Student: A phenylalanine juts from a helix of my target, a Roadblock/LAMTOR2 domain-containing protein from unclassified Theionarchaea.

The target sequence is MVDIVLKRLVNDMSRIEGVEGAVVVARDGVVLASTLKDAEGEGAISVFAGATAEEIASSLDLGDVKQVIIEGSNYRMMIIKHQDYFIGIMMDEHTSPLMIRQEIDSILQM

The starting minibinder, 88 residues long, is MKKRKSEIIRIWINLEKLKNKDPSPDNEKLRDLFIEAFLRDYRYYKKRAEKTTDPEKKKKRLKGLKEALKFLEKYPDIIIIDFDKEER

Structure prediction before any mutation:
């Protein structure tokens, strides 16, 4: 039921050109679906970064977190909040995150 | 139809990669807030993971927490956060 829907979401997101894989994680840190081999680490990062961004937004009265992008050497992850969970998307550093976000929004019907 | 204002915050985590610039006082404050909150979440979830009764589930949770902490120490250069807020 919920598992089938979330599995379809991570599969659809992973088919986007430039996306290396995706993980859906509950706010309590439980991985709900993933196309990543070691989803526990990426899931933890997604929930911690997402929750931290929400805390910053609340403290500074900045509104709703739309997305978080973490960048480093040969590394890019986008974290978005959808319903009651966080979605972590690992992506190619050479691909536009704006274009990937548009594709994700289409999949999520946002 | 909906009136929403978008804002972006950029938080440099790896200060050694800031070329020709000292970090702003705002960046240092935001970096400290991010790291402090991340570590607070880590400690909270570690306590919960240690109470997990299923040994295989416990092992996975603790491994993920360890990897998240290593990630924070070694990999991010910059965190970019987009916000939106309903306009007045």
């Amino acid at each position: 039921m919920v598992d089938i829907v979330l599995k379809r979401l991570v599969n659809d997101m992973s088919r986007i050109e430039g996306v290396e894989g995706a993980v859906v994680v509950a706010r309590d840190g439980v991985v709900l679906a993933s196309t990543l081999k070691d989803a526990e680490g990426e899931g933890a990062i997604s929930v911690f970064a997402g929750a931290t961004a929400e805390e910053i937004a609340s403290s500074l009265d900045l509104g709703d977190v739309k997305q978080v992008i973490i960048e480093g050497s040969n590394y890019r992850m986008m974290i978005i909040k959808h319903q009651d969970y966080f979605i972590g998307i690992m992506m190619d550093e050479h691909t536009s995150p704006l274009m990937i976000r548009q594709e994700i929004d289409s999949i999520l019907q946002m | 139809m909906k009136k929403r204002k978008s804002e972006i915050i950029r938080i440099w985590i790896n200060l050694e990669k800031l070329k020709n610039k000292d970090p702003s006082p705002d960046n240092e404050k935001l970096r400290d807030l991010f790291i402090e909150a991340f570590l607070r979440d880590y400690r909270y979830y570690k306590k919960r993971a240690e109470k997990t009764t299923d040994p295989e589930k416990k092992k996975k949770r603790l491994k993920g927490l360890k990897e998240a902490l290593k990630f924070l120490e070694k990999y991010p250069d910059i965190i970019i956060i987009d916000f939106d807020k309903e306009e007045r």

Tutor: That is target Phe48. The binder's two helices gather around it, while its second strand pairs with the target's strand from Asp64 to Glu71. Every structure and binding effect here is computed, not measured.

Student: The first trial changes binder Leu69 to Lys and Ile79 to Phe. Leu69 has no lasting contact, and Ile79 rests on target Ile70. Is binding increased, decreased or unchanged?

Tutor: Greatly decreased, in the prediction, with no reliable binding arrangement. Either the new charge or the bulkier ring could be responsible.

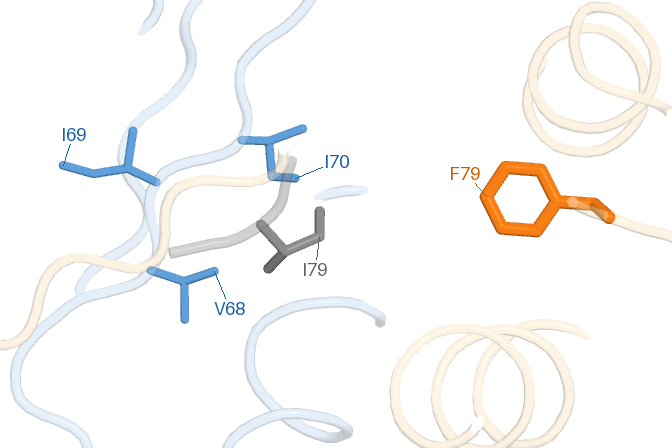
Ile79 to Phe, overlaid on the earlier pose near target Val68, Ile69 and Ile70, with the old side chain gray, the new orange and target residues blue. Dashes in these pictures mark polar contacts in a single prediction; the text goes by what most predictions agree on, which may be fewer bonds.

Student: Next come Phe38 to Val and Lys63 to Glu. Phe38 leans on target Phe48, and Lys63 grazes target Asp38. A better or a worse binder?

Tutor: A better one, as modelled, and both substitutions carry forward. Val38 only brushes target Phe48 and Thr52, and Glu63 has no stable partner. Binder Asp41 gains a hydrogen bond to target Thr52, and binder Tyr45 reaches target Gly29 and Val47. A smaller residue may let the helix settle, but neither substitution is isolated.

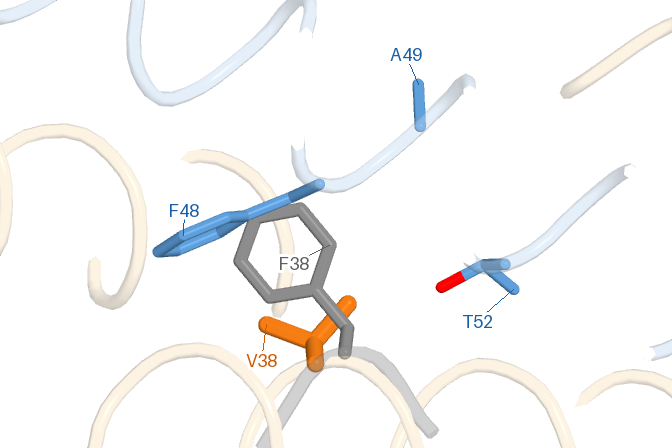
Phe38 to Val, with target Phe48, Ala49 and Thr52.

Student: Binder Lys17 hydrogen-bonds to target Ser73. With Lys17 to Thr as the only difference, would binding stay the same?

Tutor: No, it is predicted to fall sharply. Threonine makes no lasting contact, probably because it is too short to reach from this loop.

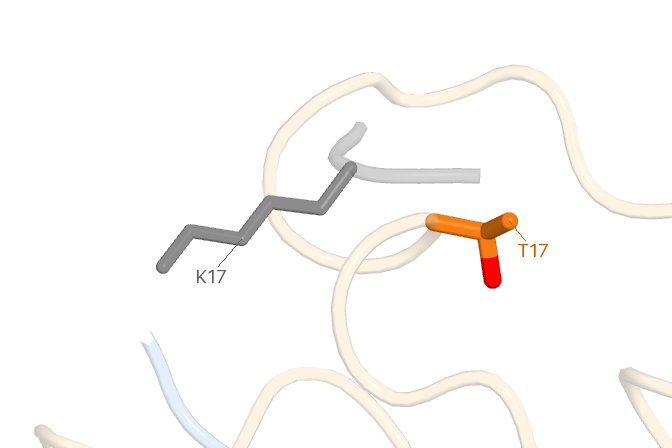
Lys17 to Thr, with the old binder overlaid and no target residue near enough to draw.

Student: Characterise the outcome of Phe34 to Tyr, where the binder's ring lies against target Thr52.

Tutor: Severely impaired binding is predicted, with no dependable pose. The added hydroxyl may lack room or a partner.

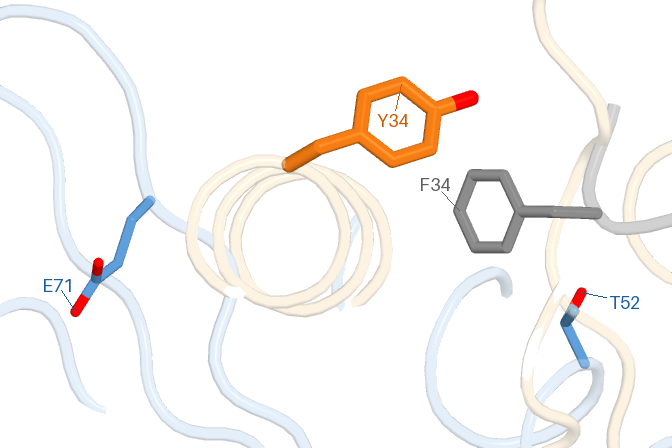
Phe34 to Tyr, overlaid on the earlier pose, with target Thr52 and Glu71.

Student: Binder Phe83 sits against target Ala57, Leu62 and Val65. Binder Lys85 makes a salt bridge and a hydrogen bond with target Asp61 and touches Leu62 and Gly63. Do Phe83 to Leu and Lys85 to His tighten or loosen binding?

Tutor: Loosen it, by the look of the prediction. Leu83 keeps the same neighbours, while His85 gives up Asp61 and bonds to the backbone of target Leu62. The lost charge pair or the smaller hydrophobic side chain could explain it.

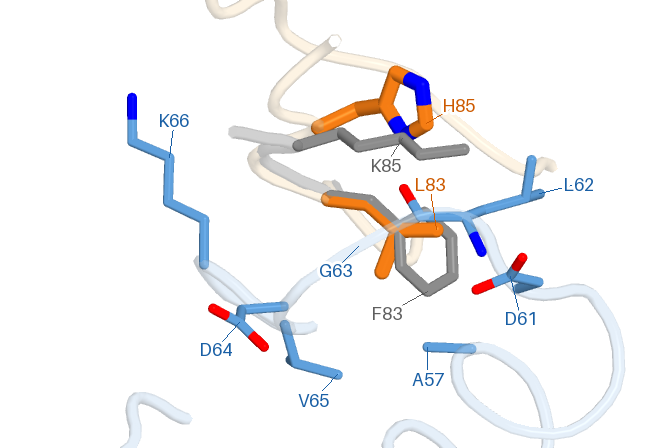
Phe83 to Leu and Lys85 to His, with target Ala57, Asp61, Leu62 and Val65.

Student: Classify Phe83 to Tyr, in that same hydrophobic patch: increased, decreased or unchanged?

Tutor: Predicted binding is increased, making this the best design so far. The ring keeps its packing, and Tyr83 adds a hydrogen bond to the backbone of target Ala53. Its hydroxyl likely anchors the ring.

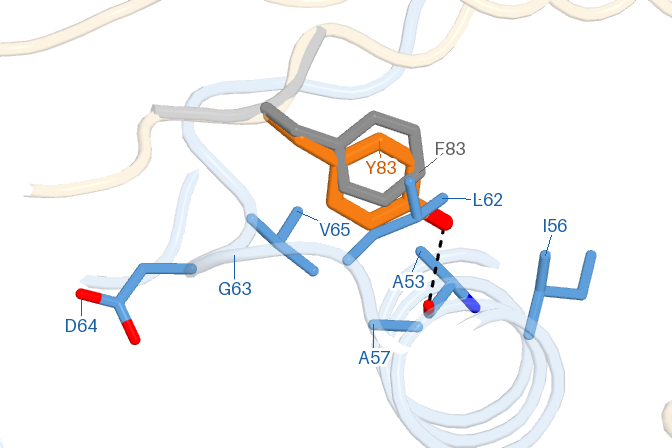
Phe83 to Tyr, with target Ala53, Ala57, Leu62 and Val65.

Student: Binder Tyr45 bonds to the backbone of target Arg27 and covers Asp28, Gly29, Val47 and Phe48. Does Tyr45 to Phe make a better or a worse binder?

Tutor: Neither; it is predicted to stay comparable, so Tyr45 remains. The hydrogen bond goes but the packing survives, suggesting the ring does most of the work.

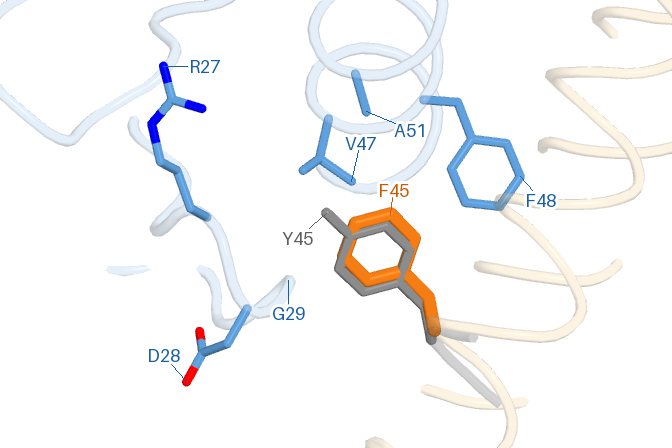
Tyr45 to Phe, with target Arg27, Asp28, Gly29, Val47 and Phe48.

Student: Binder Lys85 now bonds to the backbone of target Asp61 and touches Gly63. Would Lys85 to Arg leave binding the same?

Tutor: No, it is expected to decrease. Arginine trades those contacts for packing on target Leu62, and binder Arg4 loses its salt bridge to target Asp64. Positive charge alone seems insufficient; lysine's slimmer tip may fit better.

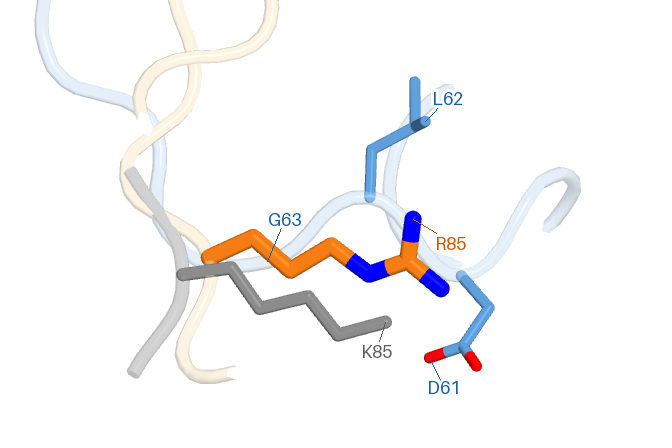
Lys85 to Arg, with target Asp61, Leu62 and Gly63.

Student: Characterise Asp41 to Ser with Asp82 to Leu. Binder Asp41 touches target Phe48 and bonds to Thr52, close to the like-charged Glu55. Binder Asp82 pairs with the backbone of target Lys66 and Gln67, and also bonds to and rests against Gln67.

Tutor: Heavily impaired binding, as computed, with no trustworthy pose. Relieving the repulsion apparently cannot offset changing two hydrogen-bonding residues, though their shares are unknown.

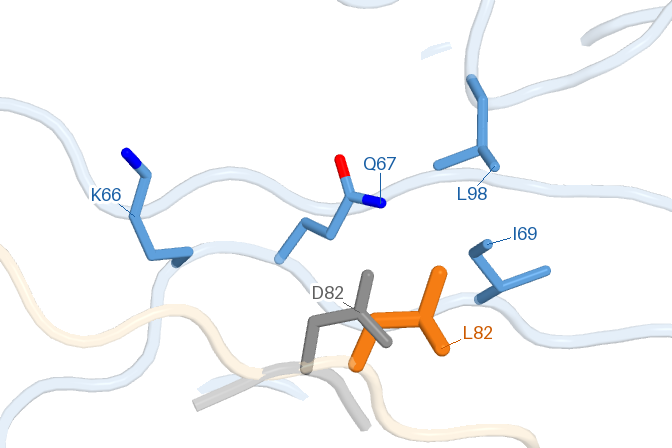
Asp82 to Leu, with target Lys66, Gln67, Ile69 and Leu98.

Student: Binder Asp77 pairs backbone to backbone with target Glu71 and touches Gly72. With Asp77 to Asn, is binding tightened or loosened?

Tutor: Greatly loosened, it seems, and the prediction finds no convincing pose. Asparagine has nearly the same shape, so the charge may matter, but the contacts do not show why.

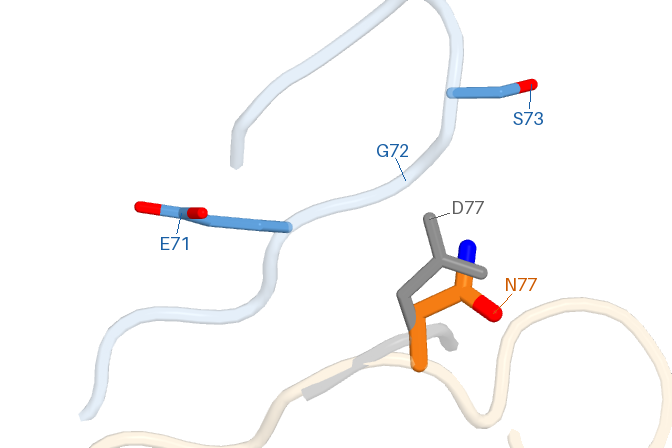
Asp77 to Asn, with target Glu71, Gly72 and Ser73.

Student: Classify Phe71 to Ile with Asp82 to Trp. Binder Phe71 nestles against target Ile45, Ile70 and Tyr75, and Asp82 holds the target's Lys66 and Gln67.

Tutor: Predicted binding is greatly decreased, and the placement becomes uncertain. Isoleucine might underfill the hydrophobic patch, or tryptophan might crowd the paired strands.

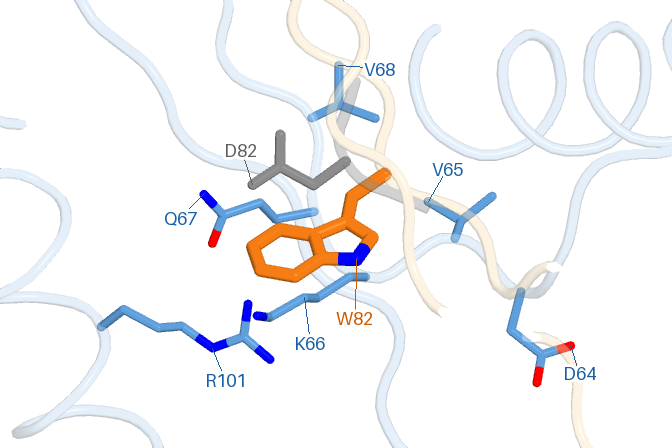
Asp82 to Trp, overlaid on the earlier pose, with target Lys66, Gln67 and Arg101.

Student: Binder Ile80 pairs with target Ile69 through its backbone. Is the binder better or worse with Ile80 to Trp?

Tutor: Neither, in the prediction, so Ile80 stays. Tryptophan keeps the pairing and adds packing on Ile69. The position appears to tolerate bulk without rewarding it.

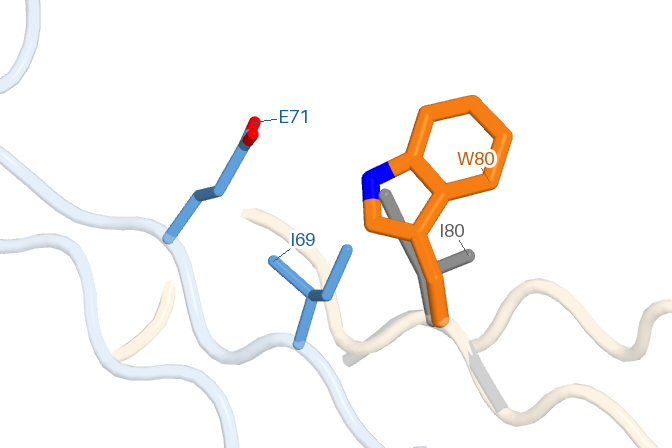
Ile80 to Trp, with target Ile69 and Glu71.

Student: If Asp77 to Gly were the only difference, beside target Glu71 and Gly72, would binding hold steady?

Tutor: No, a steep drop is predicted, with no reliable pose. Glycine may loosen the strand, but it also lacks the carboxylate, as asparagine does.

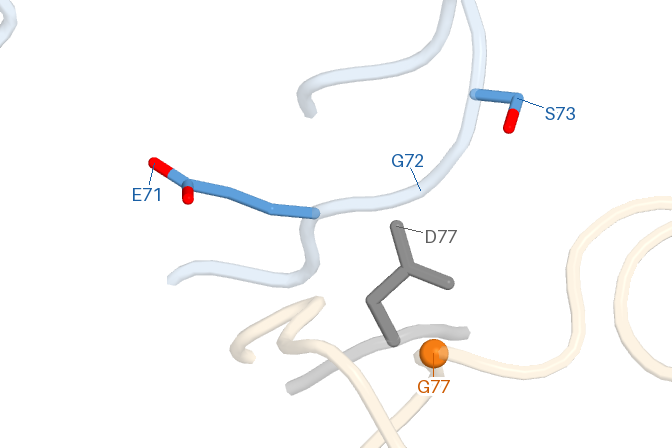
Asp77 to Gly, overlaid on the earlier pose, with target Glu71, Gly72 and Ser73.

Student: Characterise Ile79 to Phe with Asp82 to Leu, where the old residues meet target Ile70, and Lys66 and Gln67, respectively.

Tutor: Strongly impaired binding is predicted. Phe79 finds no steady partner, and Leu82 rests on target Gln67 without the former hydrogen bonds. The strand pairing seems weakened, through either substitution or both.

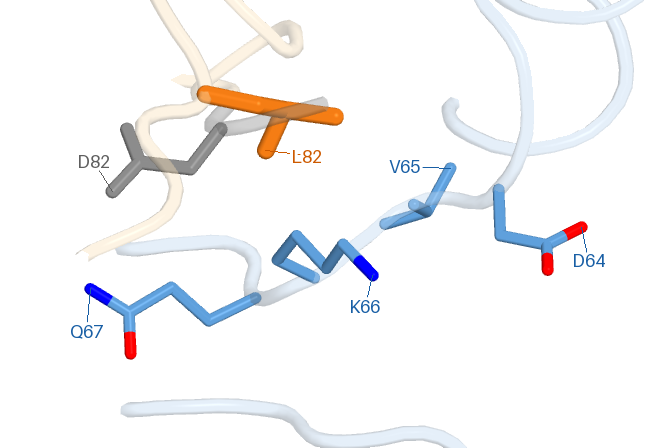
Asp82 to Leu, with target Asp64, Val65, Lys66 and Gln67.

Student: Binder Ala68 tucks against target Ala44, Ile45 and Phe48. Does Ala68 to Ser tighten or loosen binding?

Tutor: It looks loosened in the model. Serine keeps those neighbours and bonds to the backbone of target Gly41, but burying a hydroxyl among hydrophobic groups probably costs more than that bond returns.

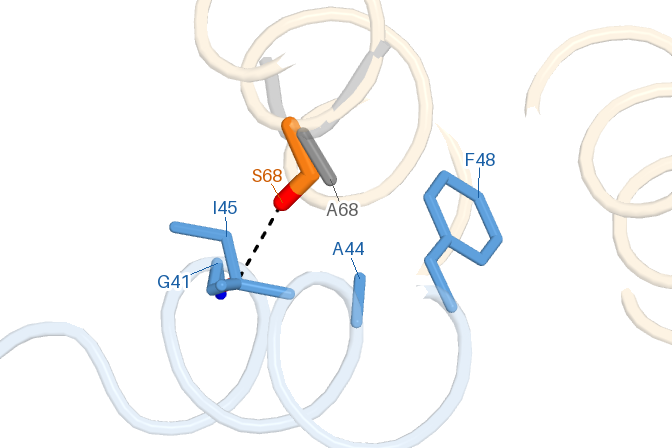
Ala68 to Ser, with target Gly41, Ala44, Ile45 and Phe48.

Student: Classify Ile79 to Phe alone, at the contact with target Ile70.

Tutor: Greatly decreased binding is predicted. The ring now touches target Ala49, Val68 and Ile70, but binder Leu72 loses target Ile45, and binder Arg4 its salt bridge. The extra bulk likely disturbs the surrounding fit, and could account for both earlier trials containing it.

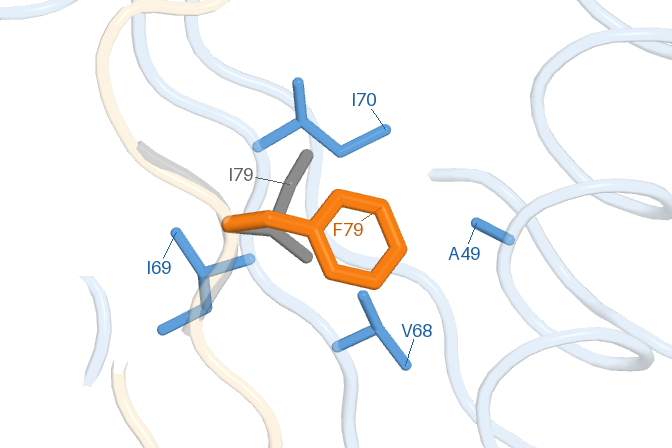
Ile79 to Phe, with target Ala49, Val68, Ile69 and Ile70.

Student: Does Asp77 to Leu, again beside target Glu71 and Gly72, give a better or a worse binder?

Tutor: A far worse one, as computed. The binder shifts, Leu77 lands on target Val68, and binder Phe34 and Ala37 leave target Thr52. All three replacements remove the carboxylate, which may help keep the strand aligned.

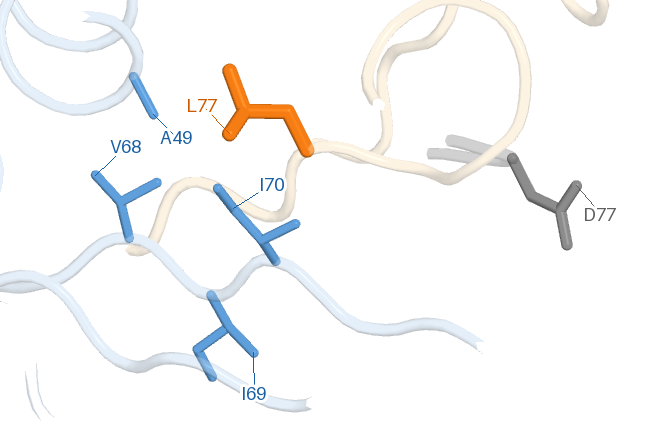
Asp77 to Leu, with the old binder overlaid, near target Ala49, Val68, Ile69 and Ile70.

Student: Binder Glu7 skims target Leu62, and binder Tyr42 leans on target Phe48. With Glu7 to Asp and Tyr42 to Asn, would binding remain the same?

Tutor: No, it is predicted to decrease greatly. Asp7 has no lasting contact, Asn42 still touches Phe48, and binder Arg4, Leu72 and Lys85 each lose an interaction. Losing the aromatic ring is a plausible cause, though the substitutions are not separated.

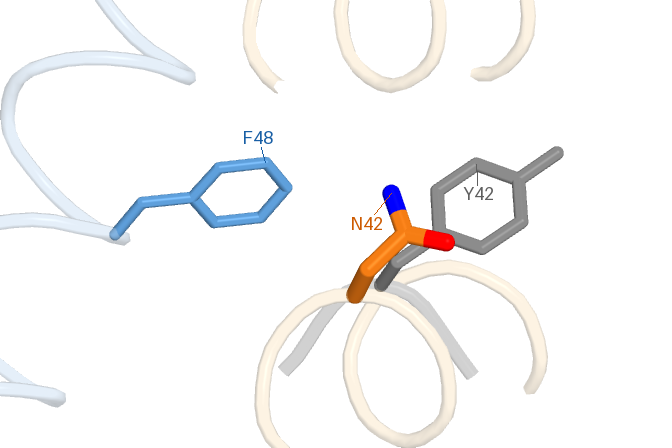
Tyr42 to Asn, with target Phe48.

Student: Which design is best overall?

Tutor: The one carrying Phe38 to Val, Lys63 to Glu and Phe83 to Tyr. It is predicted to bind far better than the start, with a confidently modelled interface.

Its sequence is MKKRKSEIIRIWINLEKLKNKDPSPDNEKLRDLFIEAVLRDYRYYKKRAEKTTDPEKKKKRLEGLKEALKFLEKYPDIIIIDYDKEER

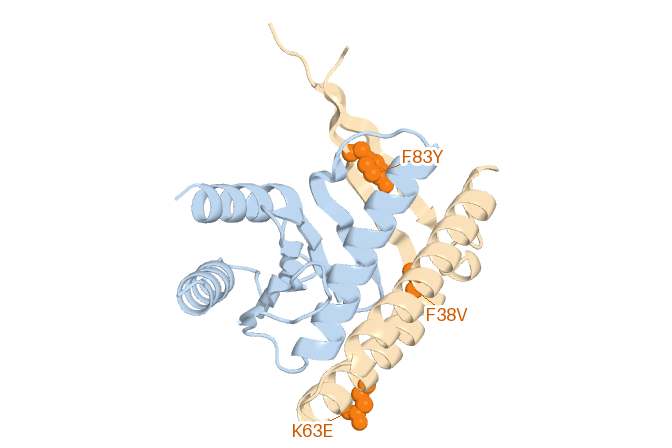
The final complex, with the target pale blue, the binder pale orange and the changed side chains as orange spheres.

Student: What does this target want from a binder?

Tutor: The predictions favor an aligned partner strand and closely fitted hydrophobic packing. Along the binder's strand, that means Asp77, a compact Ile79, Tyr83 reaching the backbone of target Ala53, and Lys85 beside target Asp61. Asp82 is probably worth keeping, though it is never changed alone, and position 80 accepts more bulk.

Around target Phe48, they favor a small nonpolar Ala68 and a ring at binder position 45. Paired trials more tentatively support binder Val38, Asp41, Tyr42 and Phe71. Binder Phe34 should stay against target Thr52, and Lys17 within reach of target Ser73.

They disfavor replacing Asp77, a ring at 79, hydroxyls at 34 or 68, and arginine at 85. An added contact seems to help only when the surrounding fit survives.